Interviewer: What surface does the binder cover on this target, PurS, a phosphoribosylformylglycinamidine synthase subunit from Actinomycetota?

Designer: The site spans one face of a helix, neighbouring loops and parts of the strands, with both nonpolar and charged side chains. All structures and binding effects here are computed, and none comes from an experimental measurement.

Interviewer: The target sequence is: MARVVVDVVIKPEILDPQGKAILAALGRLGHPGVSSVRQGKHFELDVDDSVSDADLEQLAEQVLANPVIENWTVTRLDTAAGAAGAAGAAADGQPQSSGTTVTP

The starting minibinder is: SKEKKFYLYANYFYYRYQGPGSSVSKEDWAKLMKKLKKKISVEKLEDAMVEIAELGIESAEKVLKFLQKVAEEN

Predicted structure:
């Protein structure tokens, strides 16, 4: 079993209406120091070891993202070492950095 | 280009507002975008997209009605 993260965001050249709406709300609520917001989707998958990087890119493109307007990244996390080590590291409050990023 | 942006935004609306109870098809969004392209600028469409998000409208049917009114008001 492996843990996979897929992050999906609207392409930077395309309007993100939800991000703009959030930015406007932040200004009204007293946070004018925030100059931009972009909203995305975060997916966490548990897959067996037979699932290839090509399979992961395909399912991200076909199901998780709209490839016309969105970019995505697939990160395969270490399962055994990462799970045990990450639990200890998380207790120290340090951000998790163990993972393999896969790009198209 | 105006044609490319309206095409991209037809895709945006379909994926953003698809869900249980929605009867608005991808073709319906494409037809609406073709109508809007003849009547409004890309900037006016983008302003409407932000306003829909600010108002919290989540129903595809209500979004479609909102955009139809934008087209009628130009």
């Amino acid at each position: 079993m492996a843990r996979v993260v897929v992050d999906v965001v609207i392409k930077p050249e395309i309007l993100d209406p939800q991000g703009k709406a959030i930015l406007a709300a932040l200004g009204r609520l007293g946070h004018p120091g925030v100059s931009s917001v972009r909203q995305g989707k975060h997916f966490e998958l548990d897959v067996d070891d037979s699932v290839s990087d090509a399979d992961l890119e395909q399912l991200a493109e076909q199901v998780l993202a709209n490839p016309v307007i969105e970019n995505w990244t697939v990160t395969r996390l270490d399962t055994a070492a990462g799970a045990a080590g990450a639990a200890g590291a998380a207790a120290d409050g340090q951000p998790q950095s163990s993972g393999t990023t896969v790009t198209p | 280009s105006k044609e490319k942006k309206f095409y991209l935004y037809a895709n945006y609306f379909y994926y953003r507002y698809q869900g249980p109870g929605s009867s608005v098809s991808k073709e319906d969004w494409a037809k609406l975008m073709k109508k809007l392209k003849k009547k409004i600028s890309v900037e006016k469409l983008e302003d409407a997209m932000v306003e829909i998000a600010e108002l919290g409208i989540e129903s595809a049917e209500k979004v479609l009605k909102f955009l139809q009114k934008v087209a009628e008001e130009n």

Each mutant is compared with the parent, the best design so far. What does E46Y, in the binder's third helix, do?

Designer: It ranks lower. A flexible acid becomes a bulky aromatic, but neither the starting design nor the mutant has a reliable placement on the target, so contacts cannot explain the difference.

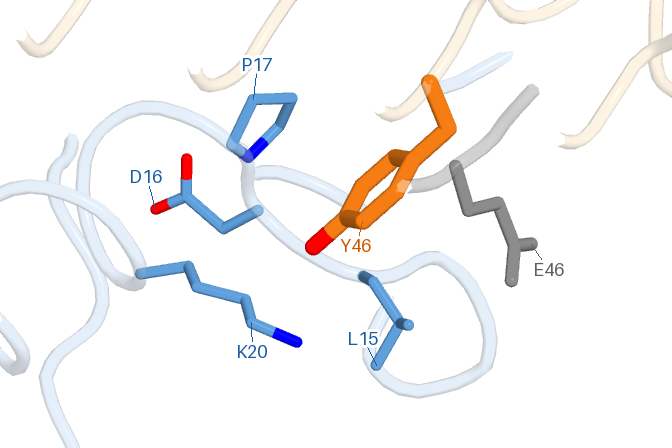
E46Y near the target's Leu15, Pro17 and Lys20, with the old side chain gray, the new one orange and target residues blue. Here and below, any dashes link polar atoms that lie close in one sampled model; the discussion ignores those that don't recur across predictions.

Interviewer: And V50D, a turn further along that helix?

Designer: Predicted affinity decreases, and the binding position stays uncertain. Aspartate adds a charge and is a poor helix former, though either explanation is a guess. The starting design remains the parent.

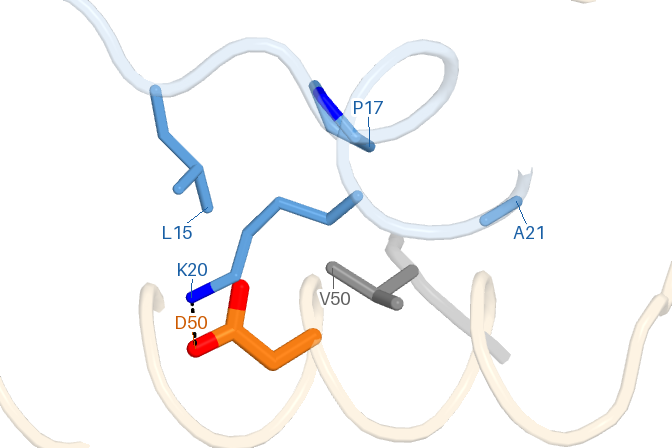
V50D with the target's Leu15, Pro17, Lys20 and Ala21.

Interviewer: What about A53V, also in the third helix?

Designer: This mutation is predicted to strengthen binding, and the mutant becomes the parent. The binder now has a well-defined pose, with Val53 against the target's Pro17, Gln18 and Ala21. Valine's extra methyl groups probably fill space along the target helix that alanine leaves empty.

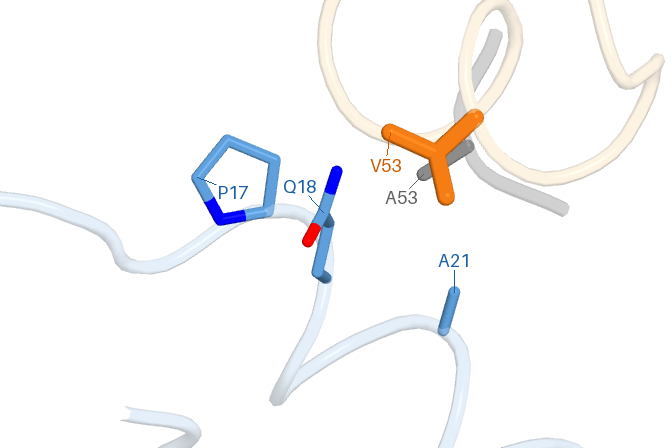
A53V with the target's Pro17, Gln18 and Ala21.

Interviewer: How does L8K, in the binder's first helix, compare?

Designer: It ranks lower. In the parent, Leu8 rests on the target's Ile14, Val68 and Ile69, and with lysine the pose becomes unreliable. Those hydrocarbon side chains offer a charged amine nothing to pair with, which may be the reason.

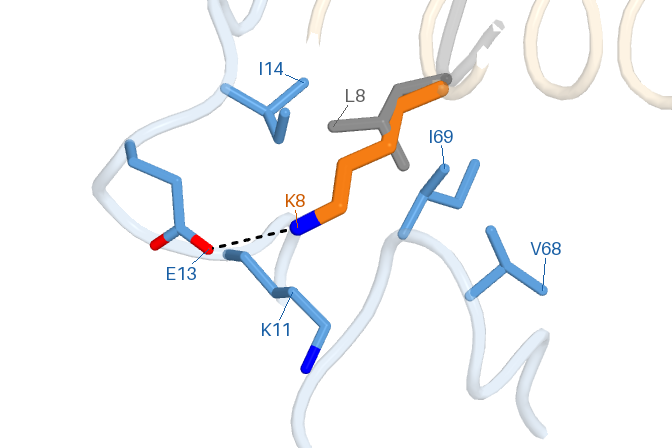
L8K with the target's Glu13, Ile14, Val68 and Ile69.

Interviewer: What happens with E54F, next to the binder's Val53?

Designer: Predicted affinity decreases sharply. Glu54 lies against the target's Ala21, whereas the mutant has no dependable placement. A rigid ring may fit poorly here, and the lost charge could matter too. Adding hydrophobic bulk does not automatically improve an interface.

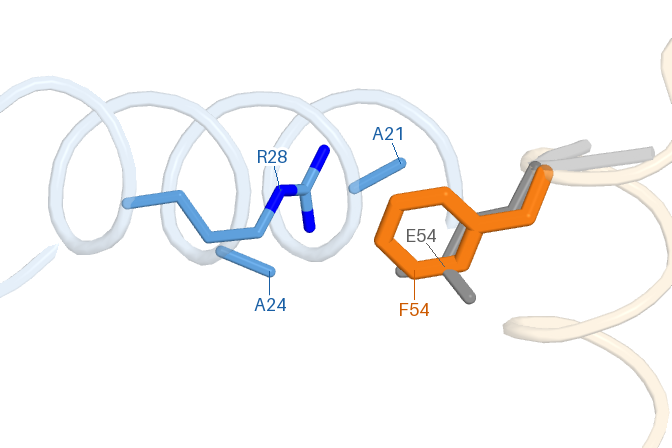
E54F laid onto the earlier design's pose, with the target's Ala21, Ala24 and Arg28.

Interviewer: And K5E, near the start of the first helix?

Designer: The charge reversal is predicted to weaken binding. Lys5 only grazes the target's Glu13, yet with glutamate the model no longer places the binder confidently. Repulsion between the acids is a plausible cause.

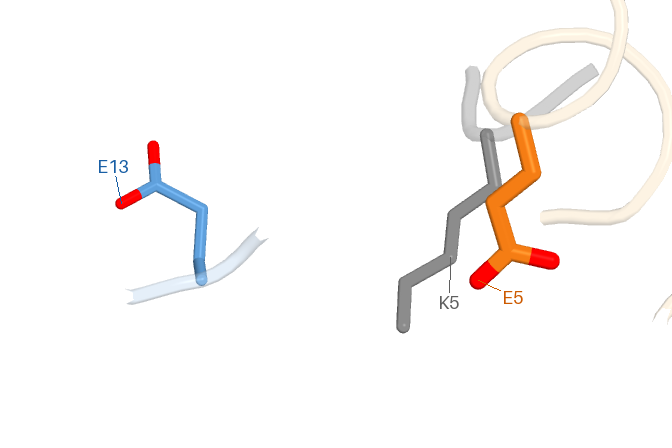
K5E with the target's Glu13.

Interviewer: How does M49E, in the third helix, fare?

Designer: The mutant ranks lower. Met49 lies across the target's Leu15 and Pro17, and replacing it leaves the pose in doubt. Covering that nonpolar surface with a carboxylate would mean stripping water from the charge, probably for little return.

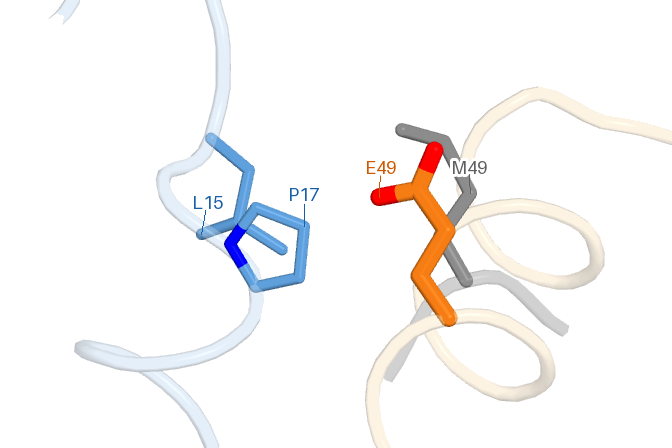
M49E with the target's Leu15 and Pro17.

Interviewer: What does N11D do in the first helix?

Designer: Predicted affinity decreases. Asn11 sits against the target's Val68, while the aspartate version has no clear binding position. The side chains are nearly the same shape, which suggests that negative charge is unwelcome beside this valine.

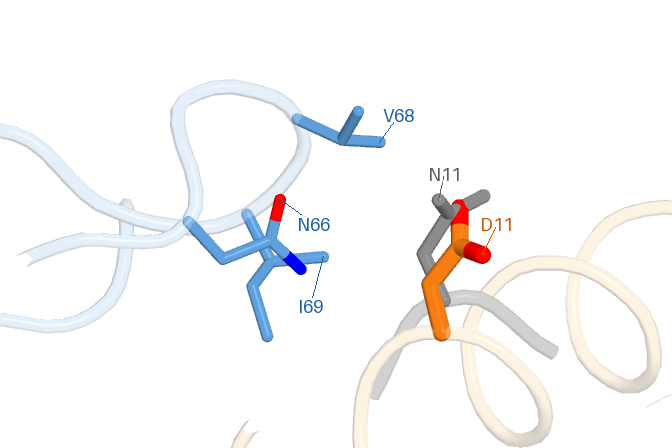
N11D with the target's Asn66, Val68 and Ile69.

Interviewer: And Y15F, which removes a hydroxyl further along that helix?

Designer: Predicted affinity is essentially unchanged, so the parent stays. Tyr15 hydrogen bonds to the target's Lys41 and the backbone of Leu64, and touches Ala65, Asn66 and Glu70. Phenylalanine keeps only the Asn66 contact. Those hydrogen bonds apparently contribute little overall, perhaps because water serves the same groups about as well.

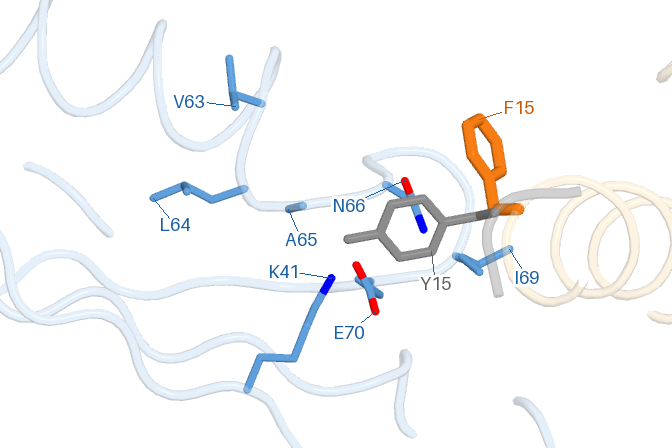
Y15F with the target's Lys41, Leu64, Ala65, Asn66 and Glu70.

Interviewer: What about N11H, back at the binder's Asn11?

Designer: It ranks higher and joins A53V in the parent. Histidine meets the target's Val68, as asparagine does, and the binder's Lys5 gains a hydrogen bond to the backbone of the target's Glu13. The mostly uncharged ring may cover the valine better and seat the helix a little differently.

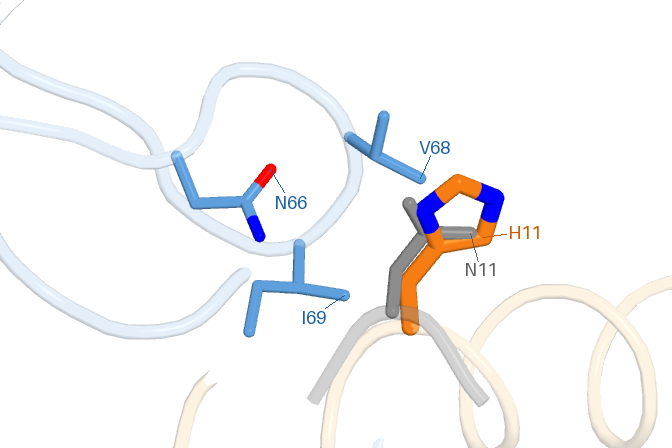
N11H with the target's Asn66, Val68 and Ile69.

Interviewer: How does Y15D compare with that parent?

Designer: Predicted affinity increases greatly, and the mutation is carried forward. In that parent, Tyr15 hydrogen bonds to the target's Lys41 and touches Asn66. Asp15 instead hydrogen bonds to Asn66 and nestles against it and Ile69. Next door, the binder's Arg16 gains a salt bridge with the target's Glu70.

There are apparent costs, since Asp15 is close to Glu70 and Arg16 to Lys41, both pairings of like charge. The new interactions seem to outweigh them. Since phenylalanine brings no gain, the benefit may come from a short polar group that bonds to Asn66 and leaves room for Arg16.

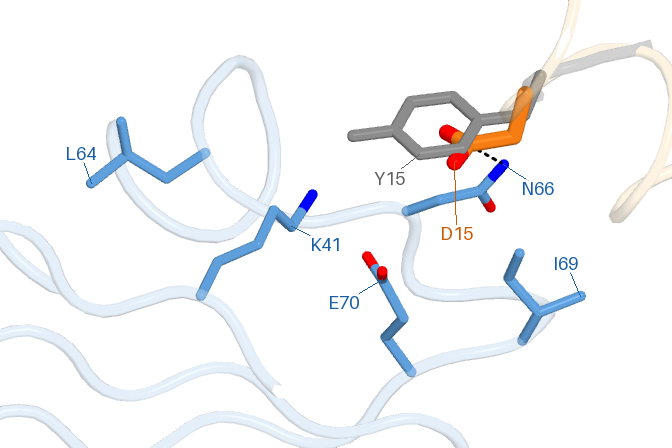
Y15D with the target's Lys41, Asn66, Ile69 and Glu70.

Interviewer: What is the effect of Y7L, in the first helix?

Designer: It is predicted to weaken binding. Tyr7 just brushes the target's Val68, and leucine makes no lasting contact, although the binder's Tyr12 picks up the target's Ile69. So faint a contact explains little, and the ring may also help support the binder's own structure.

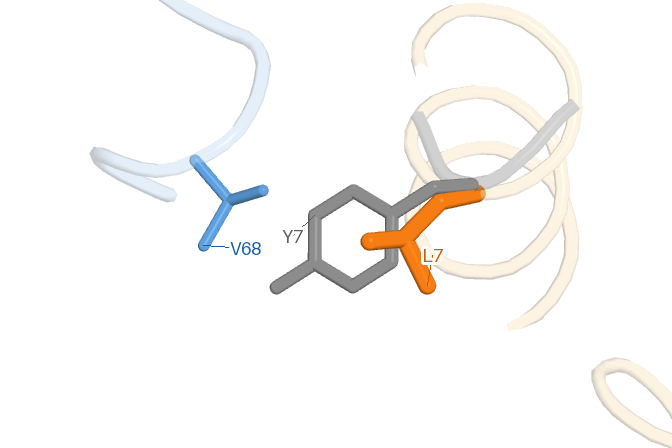
Y7L with the target's Val68.

Interviewer: And E46D, which shortens a third-helix acid by one carbon?

Designer: That mutant ranks far lower. Both acids touch the target's Leu15, and the binder's Tyr12 again gains the target's Ile69, so the contacts do not account for the drop. Glutamate's reach or greater helix preference could matter. With tyrosine also ranking lower in the starting design, size alone is an unlikely answer.

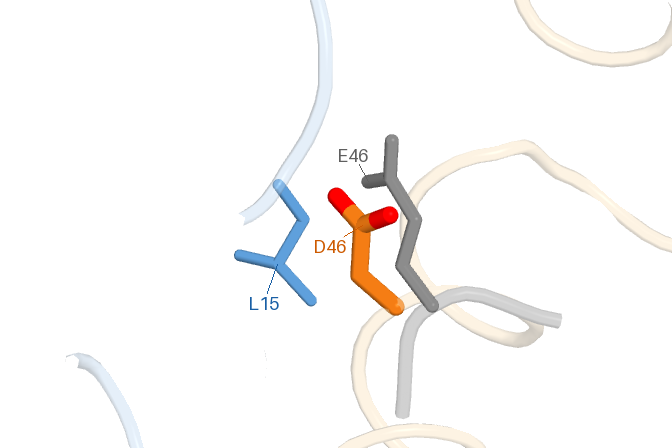
E46D with the target's Leu15.

Interviewer: What happens with H11N, which restores the binder's original residue?

Designer: Predicted affinity decreases. Either side chain reaches the target's Val68. With asparagine, the binder's Tyr7 settles on Val68 and its Tyr12 on Ile69, but its Glu54 loses the target's Ala21. That hints at a shift in the binder's seating, and histidine remains favored with Asp15 present.

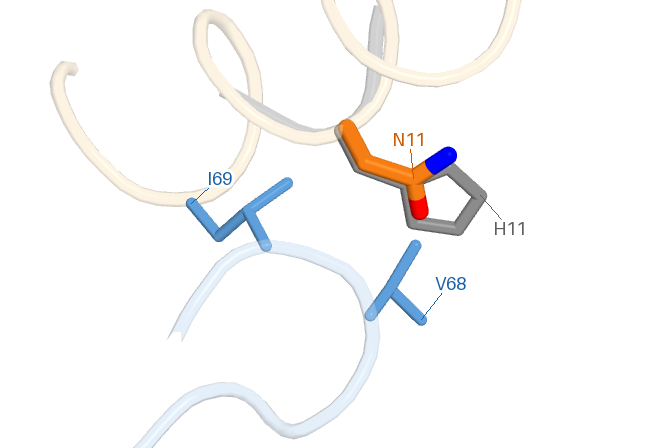
H11N with the target's Val68 and Ile69.

Interviewer: How about M49I, which keeps that third-helix position nonpolar?

Designer: It is predicted to weaken binding substantially. Isoleucine touches the target's Pro17, as methionine does in this parent, but the binder's Val50 loses the target's Ala21. The binder's Arg16 also moves away from the target's Lys41, which does not rescue it. Branching near the backbone may disturb a fit that flexible methionine allows.

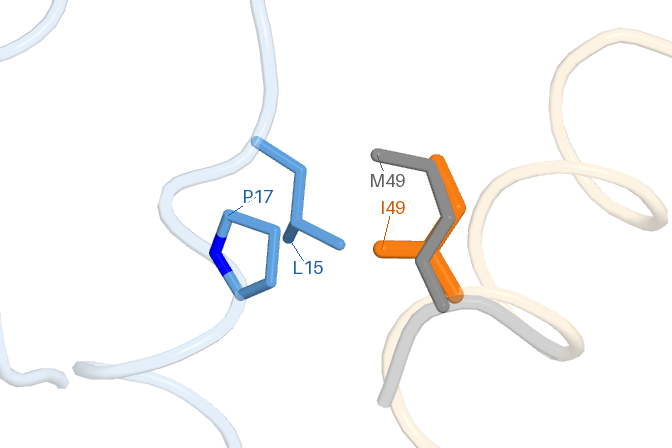
M49I with the target's Leu15 and Pro17.

Interviewer: What does L8R do in the first helix?

Designer: It ranks much lower. Leu8 touches the target's Ile14 and Val68, while arginine keeps Ile14, gives up Val68 and forms a salt bridge with Glu13. Elsewhere, the binder's Asp15 loses the target's Ile69, though Met49 gains Leu15 and Val50 gains Pro17. Taken with the lysine mutant, this suggests that nonpolar packing here is worth more than a charge, even a paired one.

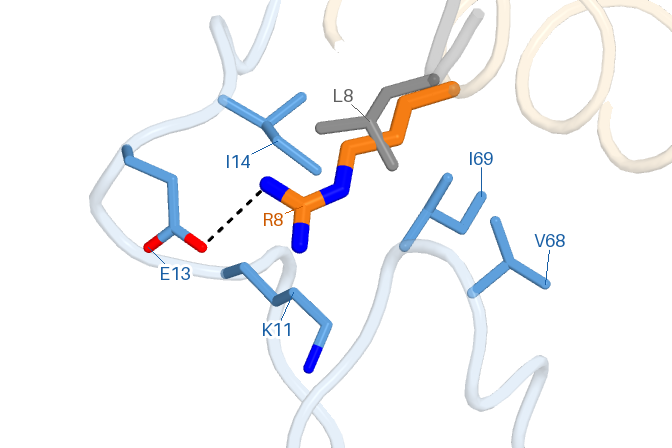
L8R with the target's Glu13, Ile14, Val68 and Ile69.

Interviewer: And M49R, in the third helix?

Designer: Predicted affinity decreases steeply. Met49 rests on the target's Pro17, but the arginine mutant cannot be placed with confidence. Both charges and a branched hydrocarbon all rank below methionine, so this spot seems to need nonpolar character and flexibility together.

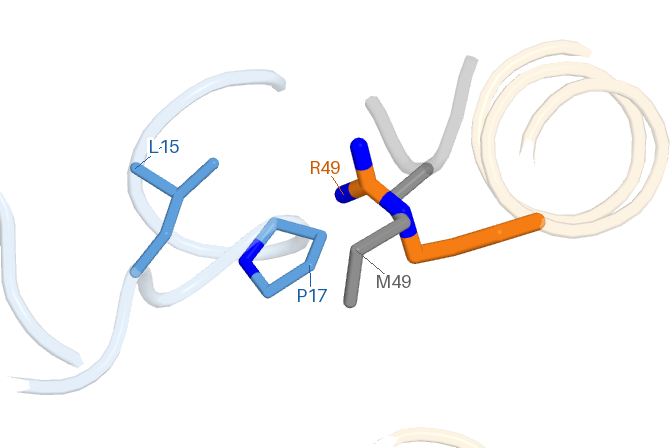
M49R with the target's Leu15 and Pro17.

Interviewer: Which design comes out best overall?

Designer: A53V+N11H+Y15D, which ranks far higher than the start and has a confidently predicted interface. Its sequence is: SKEKKFYLYAHYFYDRYQGPGSSVSKEDWAKLMKKLKKKISVEKLEDAMVEIVELGIESAEKVLKFLQKVAEEN

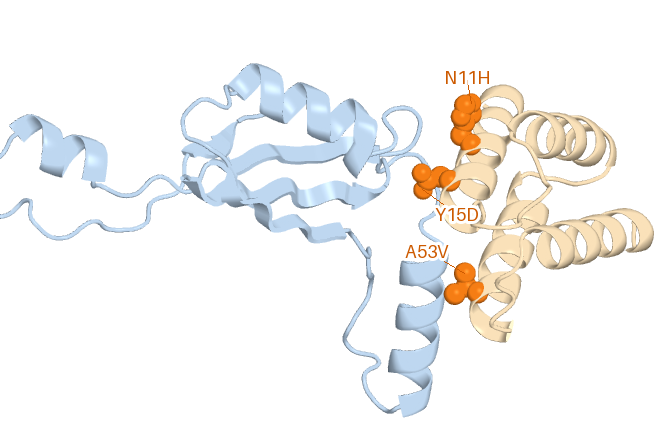
The final complex, with the target pale blue, the binder pale orange and the side chains changed by A53V+N11H+Y15D as orange spheres.

Interviewer: What does this target want from a binder?

Designer: The predictions favor close nonpolar packing from the first and third helices, beside a small polar network. On the first helix, they favor leucine at position 8 against the target's Ile14 and Val68, and histidine at 11 against Val68. The binder's Tyr9 covers the target's Ile14 and Leu15 and hydrogen bonds to the Leu15 backbone, while its Tyr12 covers Ile10 and Pro17, though neither tyrosine is tested by mutation.

On the third helix, they favor flexible methionine at 49 on the target's Pro17, valine at 50 on Lys20 and Ala21, and valine at 53 on Pro17, Gln18 and Ala21. Glutamates at 46 and 54 flank these, touching Leu15 and Ala21 respectively. The polar network pairs a short aspartate at binder position 15 with the target's Asn66, and the binder's Arg16 with the target's Glu70.

The predictions argue against positive charge at binder position 8, either charge or isoleucine at 49, and acids at 5, 11 or 50. They also disfavor aromatics at 46 or 54, shortening Glu46, and trading Tyr7 for leucine. Above all, they favor a good fit to the target's nonpolar surface, and an added salt bridge need not make up for losing it.